Client: What surface of the target does this binder cover?

Consultant: Mainly two helical stretches of a putative PIN-family toxin, part of a toxin-antitoxin system from Euryarchaeota. They form a hydrophobic patch with charged and polar residues around its rim.

Client: Here is the target sequence: MRIFIDANILISGIVFEGNEREFLKKSISKEIQLVSSEDAINEVSKIIEMKFPEFINLYYELLTILDIEIISRKKYKNRIKDYTMIRDKNDRHILASAAEGKCGYIATGDKDLLVLIEYENIKIVNVRSLMKSLNI

And the starting design, a 74-residue minibinder: MSEYFKKFKGQNGKGLERIFDGIVPLSTKGSPEENEKIIKQFLSERFLSQNPDATEEEFEKYLEKALKKYKKLQ

Here is the predicted structure of the unmutated complex.
Amino acid sequence: MRIFIDANILISGIVFEGNEREFLKKSISKEIQLVSSEDAINEVSKIIEMKFPEFINLYYELLTILDIEIISRKKYKNRIKDYTMIRDKNDRHILASAAEGKCGYIATGDKDLLVLIEYENIKIVNVRSLMKSLNI
Amino acid sequence: MSEYFKKFKGQNGKGLERIFDGIVPLSTKGSPEENEKIIKQFLSERFLSQNPDATEEEFEKYLEKALKKYKKLQ
């Protein structure tokens, strides 16, 4: 099962105890392939370095153990402009990269994405709902 | 004979969540040596659970490569 996680899911799982960290942990022992984008990972790196530098070691450790598949920007950059249904241009890479990565789910807290419910057989859900539907 | 090969050969990955829980506190309190040790344990258990027929040589080759990659992030 291929599940796209956005930058905010990863940052929240690194910095706080909560549903995001629990989801990341549960993905290890389930048949889950975590997927993200080059744009999302670059954003996480910038925010951790700038705002949460005390978590930098945990970030690198989680990158090592979570085995996240990172979709290269070269593979989706030309499709970003096609996702005009998403108001915030900075979030269009999420759908473009998730589609390129053949994800069945996008896990996000972004209301502009959540309102779509589903796009091209990709279910867009928050982490709490996703964990319930996966029985984790 | 590698201690991690002997320890984790035949395991089904049941300890991975517990090791994850141990990583979180060590990343802010532990020495680089302690952090690397727990990462090594995780990588060893995961590889051997996914590759039950791996030889000790195949395991050691994997672990060396995986630790090199981890150290590059530092």

How do they meet?

Consultant: The binder's second helix crosses the target's Lys25, Ile28, Leu62 and Ile65, while its third and fourth helices reach the stretch from Tyr60 to Ile65. All structures and binding effects here are computed, not measured. Each step alters the template, meaning the best design so far.

Client: What does V24K do?

Consultant: Predicted binding is reduced. Val24, in the binder's second helix, rests against the target's Arg21, whereas lysine only grazes Asn57 and Glu61. The binder's Phe20 also loses Arg21. A positive charge may be unwelcome beside that arginine.

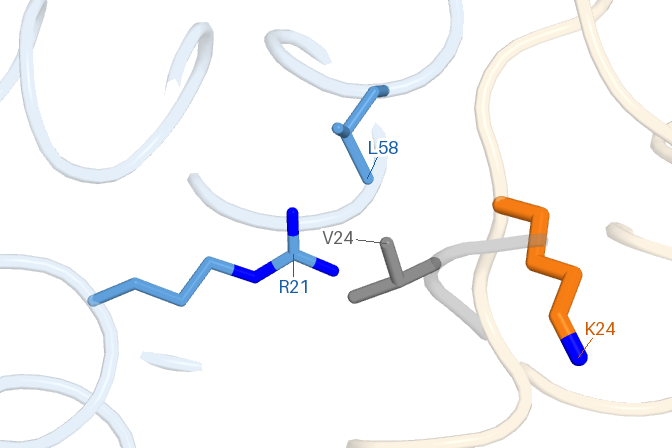
V24K near the target's Arg21 and Leu58, with the old side chain gray, the new one orange and target residues blue. In every panel, a dashed line is a polar contact in that particular model; the discussion ignores those that don't recur across predictions.

Client: And E17L, T28S and Y70Q together?

Consultant: That design is predicted to bind far worse, and it cannot be placed reliably. In the template, the second helix's Glu17 forms a salt bridge with the target's Lys26 and a hydrogen bond to Ser29, neither possible for leucine. Thr28 skims the target's Glu54, and Tyr70, in the fourth helix, lies against its Glu61 and Thr64. This step cannot separate the three effects.

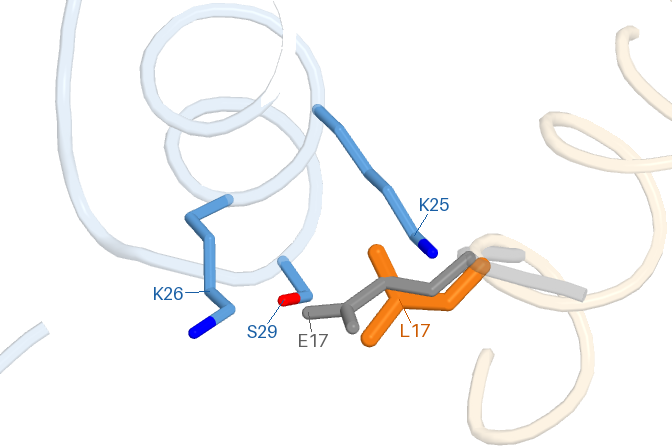
E17L with the target's Lys25, Lys26 and Ser29.

Client: What about Q74H?

Consultant: The modelled interaction gets much weaker. Gln74, at the binder's very end, only brushes the target's Asn57 and Tyr60, and the histidine variant has no dependable bound structure. Such light contacts don't explain so large a loss.

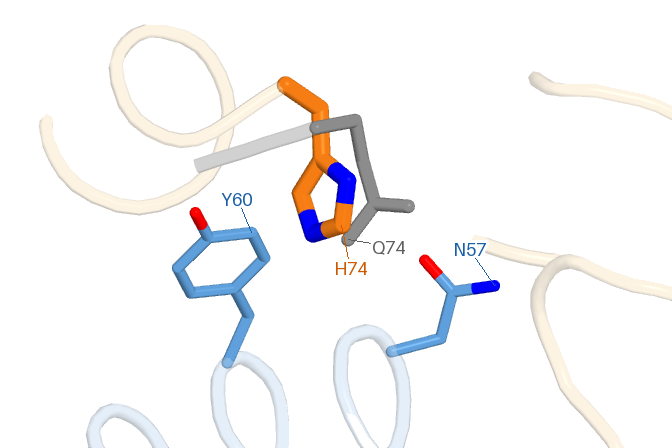
Q74H beside the target's Asn57 and Tyr60.

Client: How do N35Y, R46Y and Q74L fare?

Consultant: They are expected to hurt. In the binder's third helix, Arg46 donates a hydrogen bond to the backbone of the target's Ile65, while Asn35, like the terminal Gln74, makes little contact. Losing that bond might matter, but the changes come together and the variant's placement is uncertain.

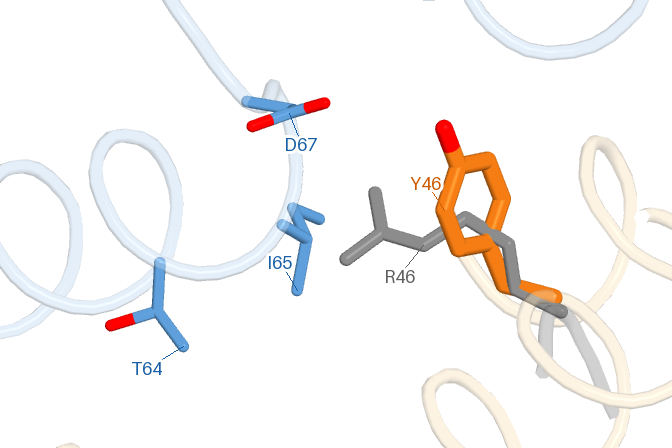
R46Y near the target's Thr64, Ile65 and Asp67.

Client: What happens with L16I?

Consultant: It is predicted to diminish binding. Leu16, in the second helix, sits against the target's Ile28. Isoleucine keeps that contact and adds Ser29, so the contacts don't account for the loss. Its branching close to the backbone may suit the helix less well.

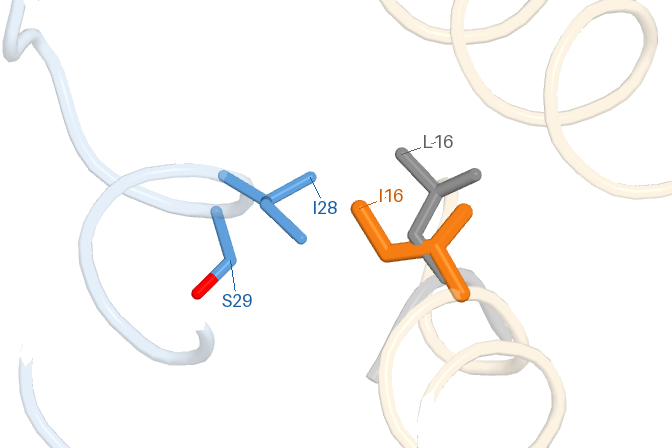
L16I with the target's Ile28 and Ser29.

Client: And Y70Q alone?

Consultant: Predicted binding is essentially unchanged, and the template keeps Tyr70. Glutamine holds on to the target's Thr64 but lets go of Glu61, while the binder's Gln74 replaces Leu73 against the target's Tyr60. The ring seems dispensable, which suggests the earlier loss with Y70Q comes from E17L, T28S or the combination.

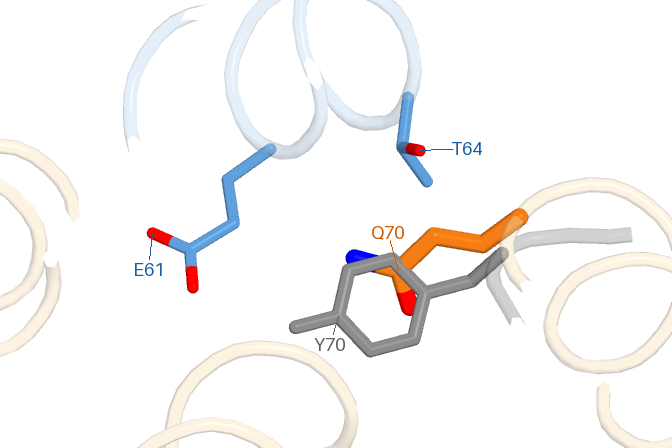
Y70Q beside the target's Glu61 and Thr64.

Client: What does F20V do?

Consultant: The design is predicted to bind worse. From the second helix, Phe20 reaches the target's Arg21, Lys25, Ile28, Leu62 and Ile65. Valine reaches only Lys25, probably being too short to fill the hydrophobic space between the target's helices.

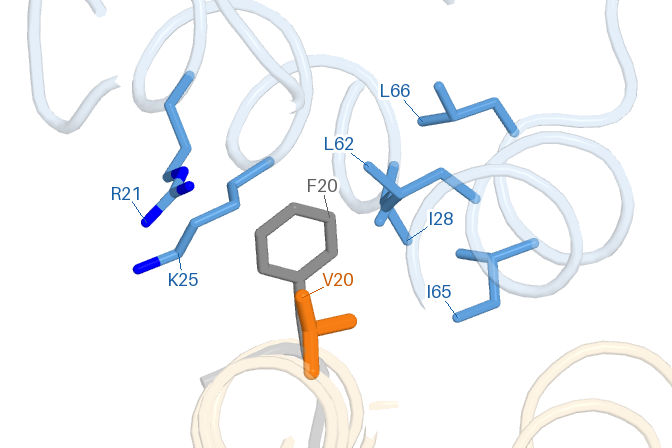
F20V among the target's Arg21, Lys25, Ile28, Leu62 and Ile65.

Client: And T28M?

Consultant: Predicted binding is improved, and Met28 joins the template. Threonine at this second-helix position hardly reaches the target's Glu54, but methionine settles against both Glu54 and Phe55 in a target loop. Its long, flexible, nonpolar side chain plausibly spans the gap and suits the aromatic ring.

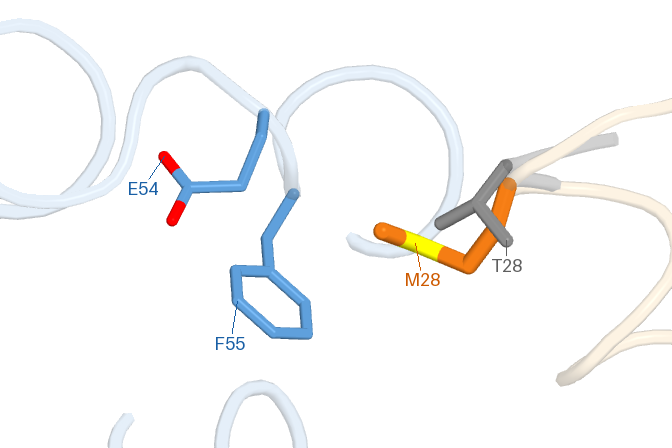
T28M with the target's Glu54 and Phe55.

Client: How about L73V?

Consultant: The modelled interaction gets weaker. Either side chain touches the target's Tyr60 from the fourth helix, but with valine the binder's Ile23 loses the target's Glu61, and Val24 loses Arg21. The shorter side chain may shift how the whole binder sits.

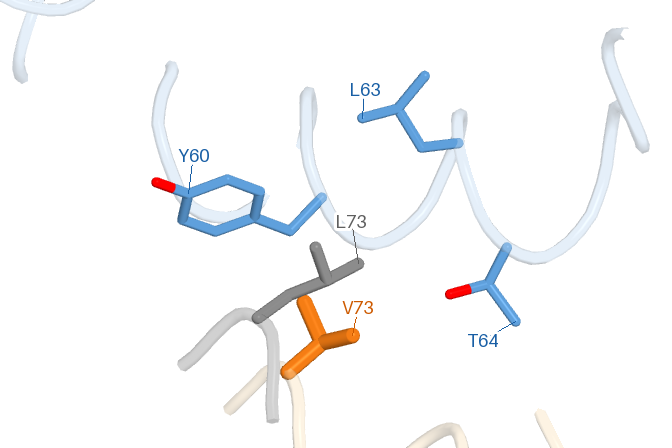
L73V near the target's Tyr60, Leu63 and Thr64.

Client: What comes of N35R?

Consultant: It is predicted to boost binding greatly, and it is carried forward. Asn35, in the third helix, scarcely meets the target's Glu61. Arginine forms a salt bridge with it and also lies along Asn57, so its length and positive charge probably both count. The binder's Ser27 gains a backbone hydrogen bond to Asn57 as well, though Val24 slips off the target's Arg21.

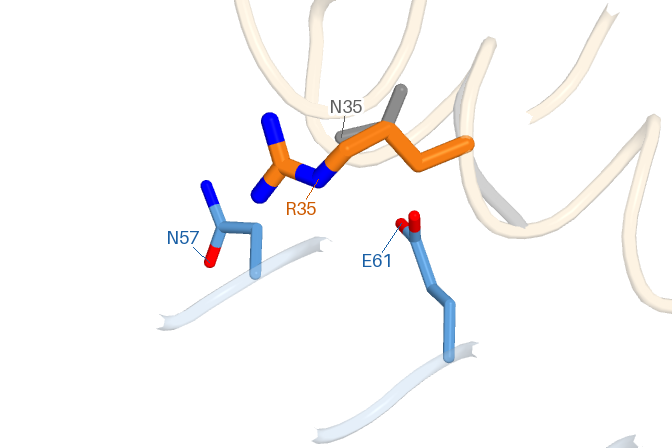
N35R with the target's Asn57 and Glu61.

Client: And F20K?

Consultant: Predicted binding is sharply reduced, with no trustworthy bound arrangement. In Phe20's place, lysine would put a charge among the target's Ile28, Leu62 and Ile65, close to the positive Arg21 and Lys25. That may be why it fares worse than a small nonpolar replacement.

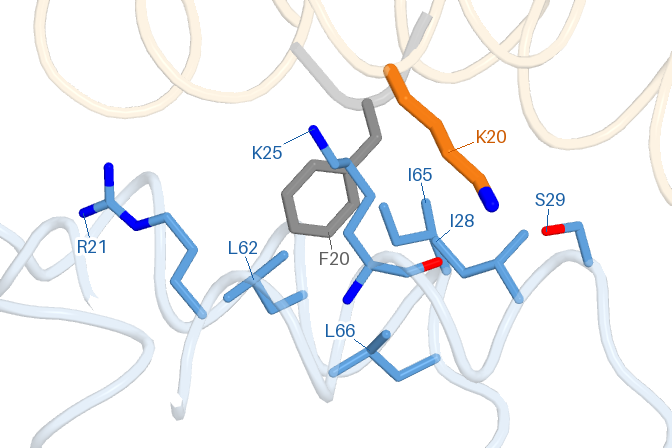
F20K laid onto the earlier design's pose, among the target's Arg21, Lys25, Ile28, Leu62 and Ile65.

Client: What about S27E, L43A and L73M?

Consultant: Together they are expected to hurt badly, and the new contacts are unknown. In the template, the second helix's Ser27 nestles against the target's Asn57 and Leu58, the third helix's Leu43 meets Thr64, and Leu73 meets Tyr60. Glutamate could be repelled by the target's Glu54 and Glu61, and alanine could leave a gap, but neither effect is isolated.

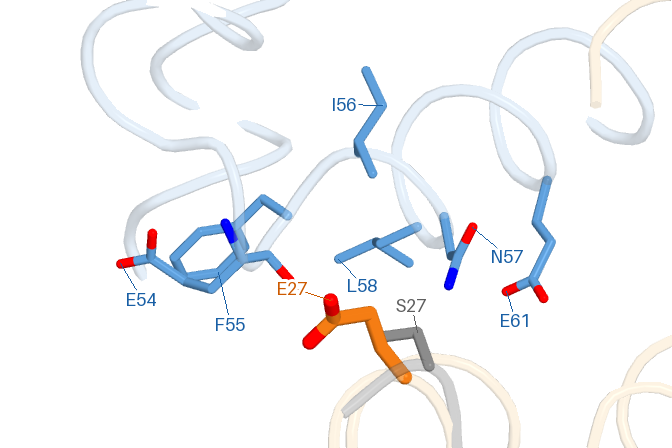
S27E near the target's Glu54, Asn57, Leu58 and Glu61.

Client: And L43Y, L73V and Q74T?

Consultant: This variant is predicted to bind worse. Tyr43 adds a hydrogen bond to the target's Thr64, and the binder's Tyr70 adds one to Glu61. However, Val73 now only grazes the target's Tyr60, and Thr74 stays marginal. The binder's Ile23 loses Glu61 and Ile65, and Ser27 loses its bond to Asn57. L73V is unfavorable alone, so it may contribute here.

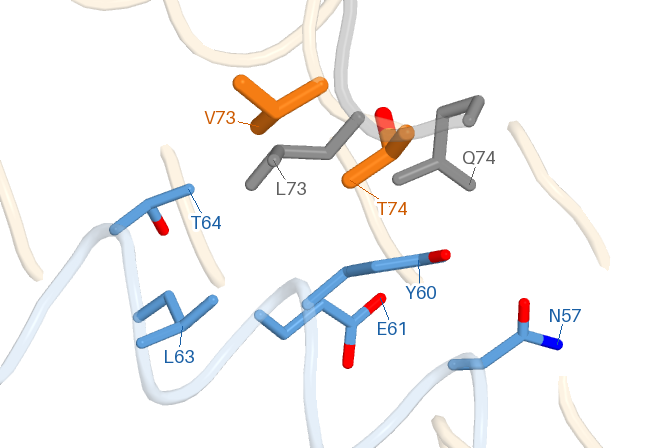
L73V and Q74T near the target's Tyr60, Glu61 and Thr64.

Client: How do F20L, F42M and Q74N turn out?

Consultant: The modelled interaction gets far weaker. Leu20 keeps the target's Lys25 and Ile28 but misses Arg21, Leu62 and Ile65. In the third helix, Phe42 spans the target's Ile28 and Ile65, while methionine keeps only Ile65. Position 74 remains peripheral. Removing both rings probably leaves the hydrophobic patch poorly covered.

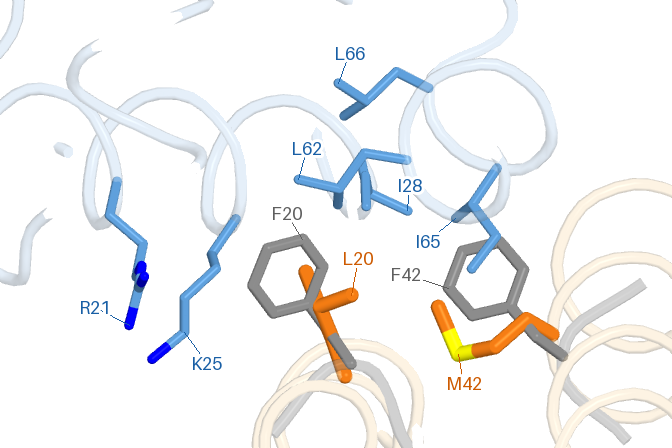
F20L and F42M among the target's Lys25, Ile28, Leu62 and Ile65.

Client: What about F20L with S27L and Q74L?

Consultant: Predicted binding is again greatly reduced, this time without a reliable structure. The step removes Phe20's ring, puts bulk where little Ser27 meets the target's Asn57 and Leu58, and makes the binder's tip nonpolar. F20L is a reasonable suspect, though it never appears alone.

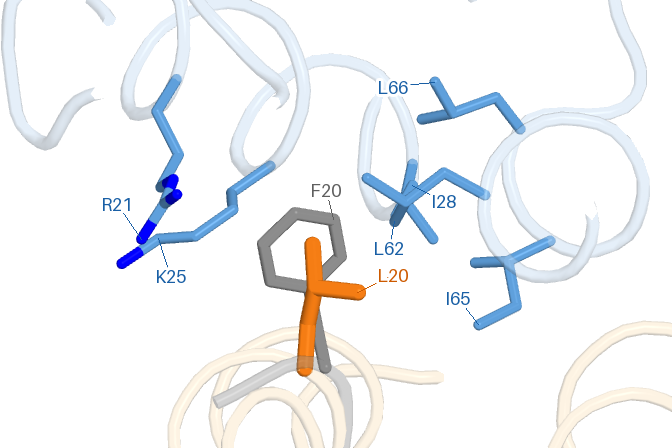
F20L with the target's Arg21, Lys25, Ile28, Leu62 and Ile65.

Client: And I39L, R46K and A66K?

Consultant: They are expected to help, and all three enter the template. In the third helix, Leu39 touches the target's Glu61 as isoleucine does, while Lys46 keeps the hydrogen bond to Ile65's backbone and adds a salt bridge to Asp67. In the fourth, Ala66 has no lasting contact, but lysine also pairs with Asp67 and hydrogen-bonds to the backbone of the target's Thr64. Matching that acidic loop residue is a likely reason, though no single change can take the credit.

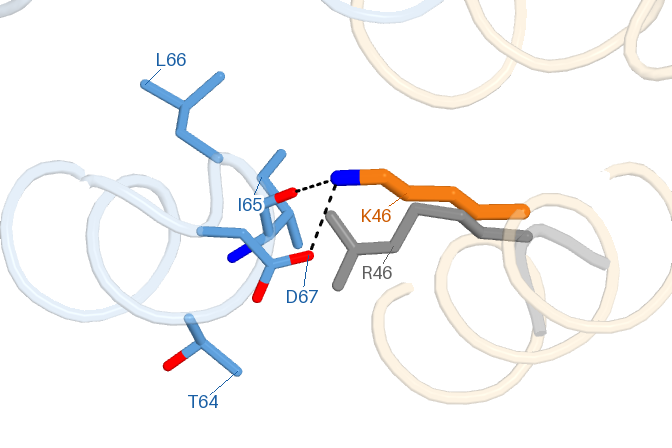
R46K beside the target's Thr64, Ile65 and Asp67.

Client: What do S27F, M28N and F42V do?

Consultant: They are predicted to diminish binding substantially. Phe27 keeps the backbone hydrogen bond to the target's Asn57 but packs only against Leu58. Asn28 trades methionine's fit against the target's Glu54 and Phe55 for a hydrogen bond to Glu54's backbone, and Val42 falls short of Ile28. The lost nonpolar contact probably outweighs the new bond.

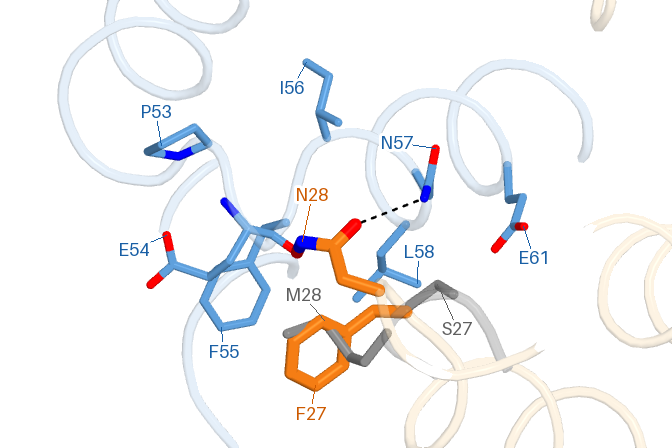
S27F and M28N near the target's Glu54, Phe55, Asn57 and Leu58.

Client: Which design is best overall?

Consultant: The one carrying T28M, N35R, I39L, R46K and A66K. It is predicted to bind far better than the start, with a confidently modelled interface. Its sequence is: MSEYFKKFKGQNGKGLERIFDGIVPLSMKGSPEEREKILKQFLSEKFLSQNPDATEEEFEKYLEKKLKKYKKLQ

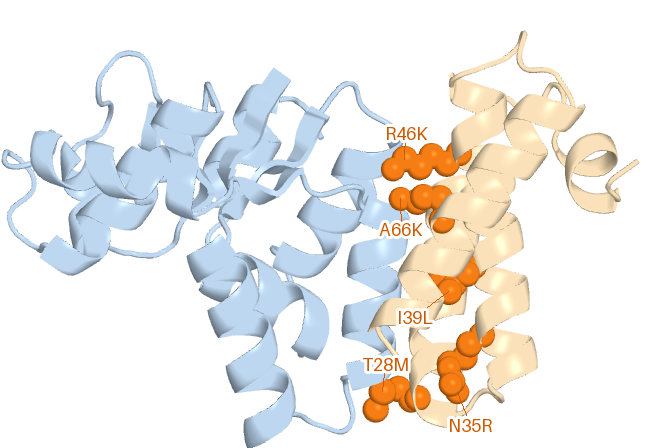
The final complex, with the target pale blue, the binder pale orange and the side chains that differ from the start as orange spheres.

Client: So what does this target want from a binder?

Consultant: The predictions favor large hydrophobic side chains over the target's Ile28, Leu62 and Ile65: most clearly Phe20, and probably Phe42. They also prefer leucine at binder positions 16 and 73, and methionine at 28, reaching the target's Phe55.

Around that center, they favor complementary charges. Arg35 against the target's Glu61 has the strongest support, while Lys46 and Lys66 at its Asp67 are supported as part of a group. On the basic side, the binder's Glu17 and Asp21 pair with Lys26 and Lys25, though neither is changed alone. Position 70 tolerates glutamine.

They argue against shrinking position 20, putting lysine at 20 or 24, and placing histidine at 74. More tentatively, they disfavor enlarging Ser27 or giving up close nonpolar contact for extra hydrogen bonds.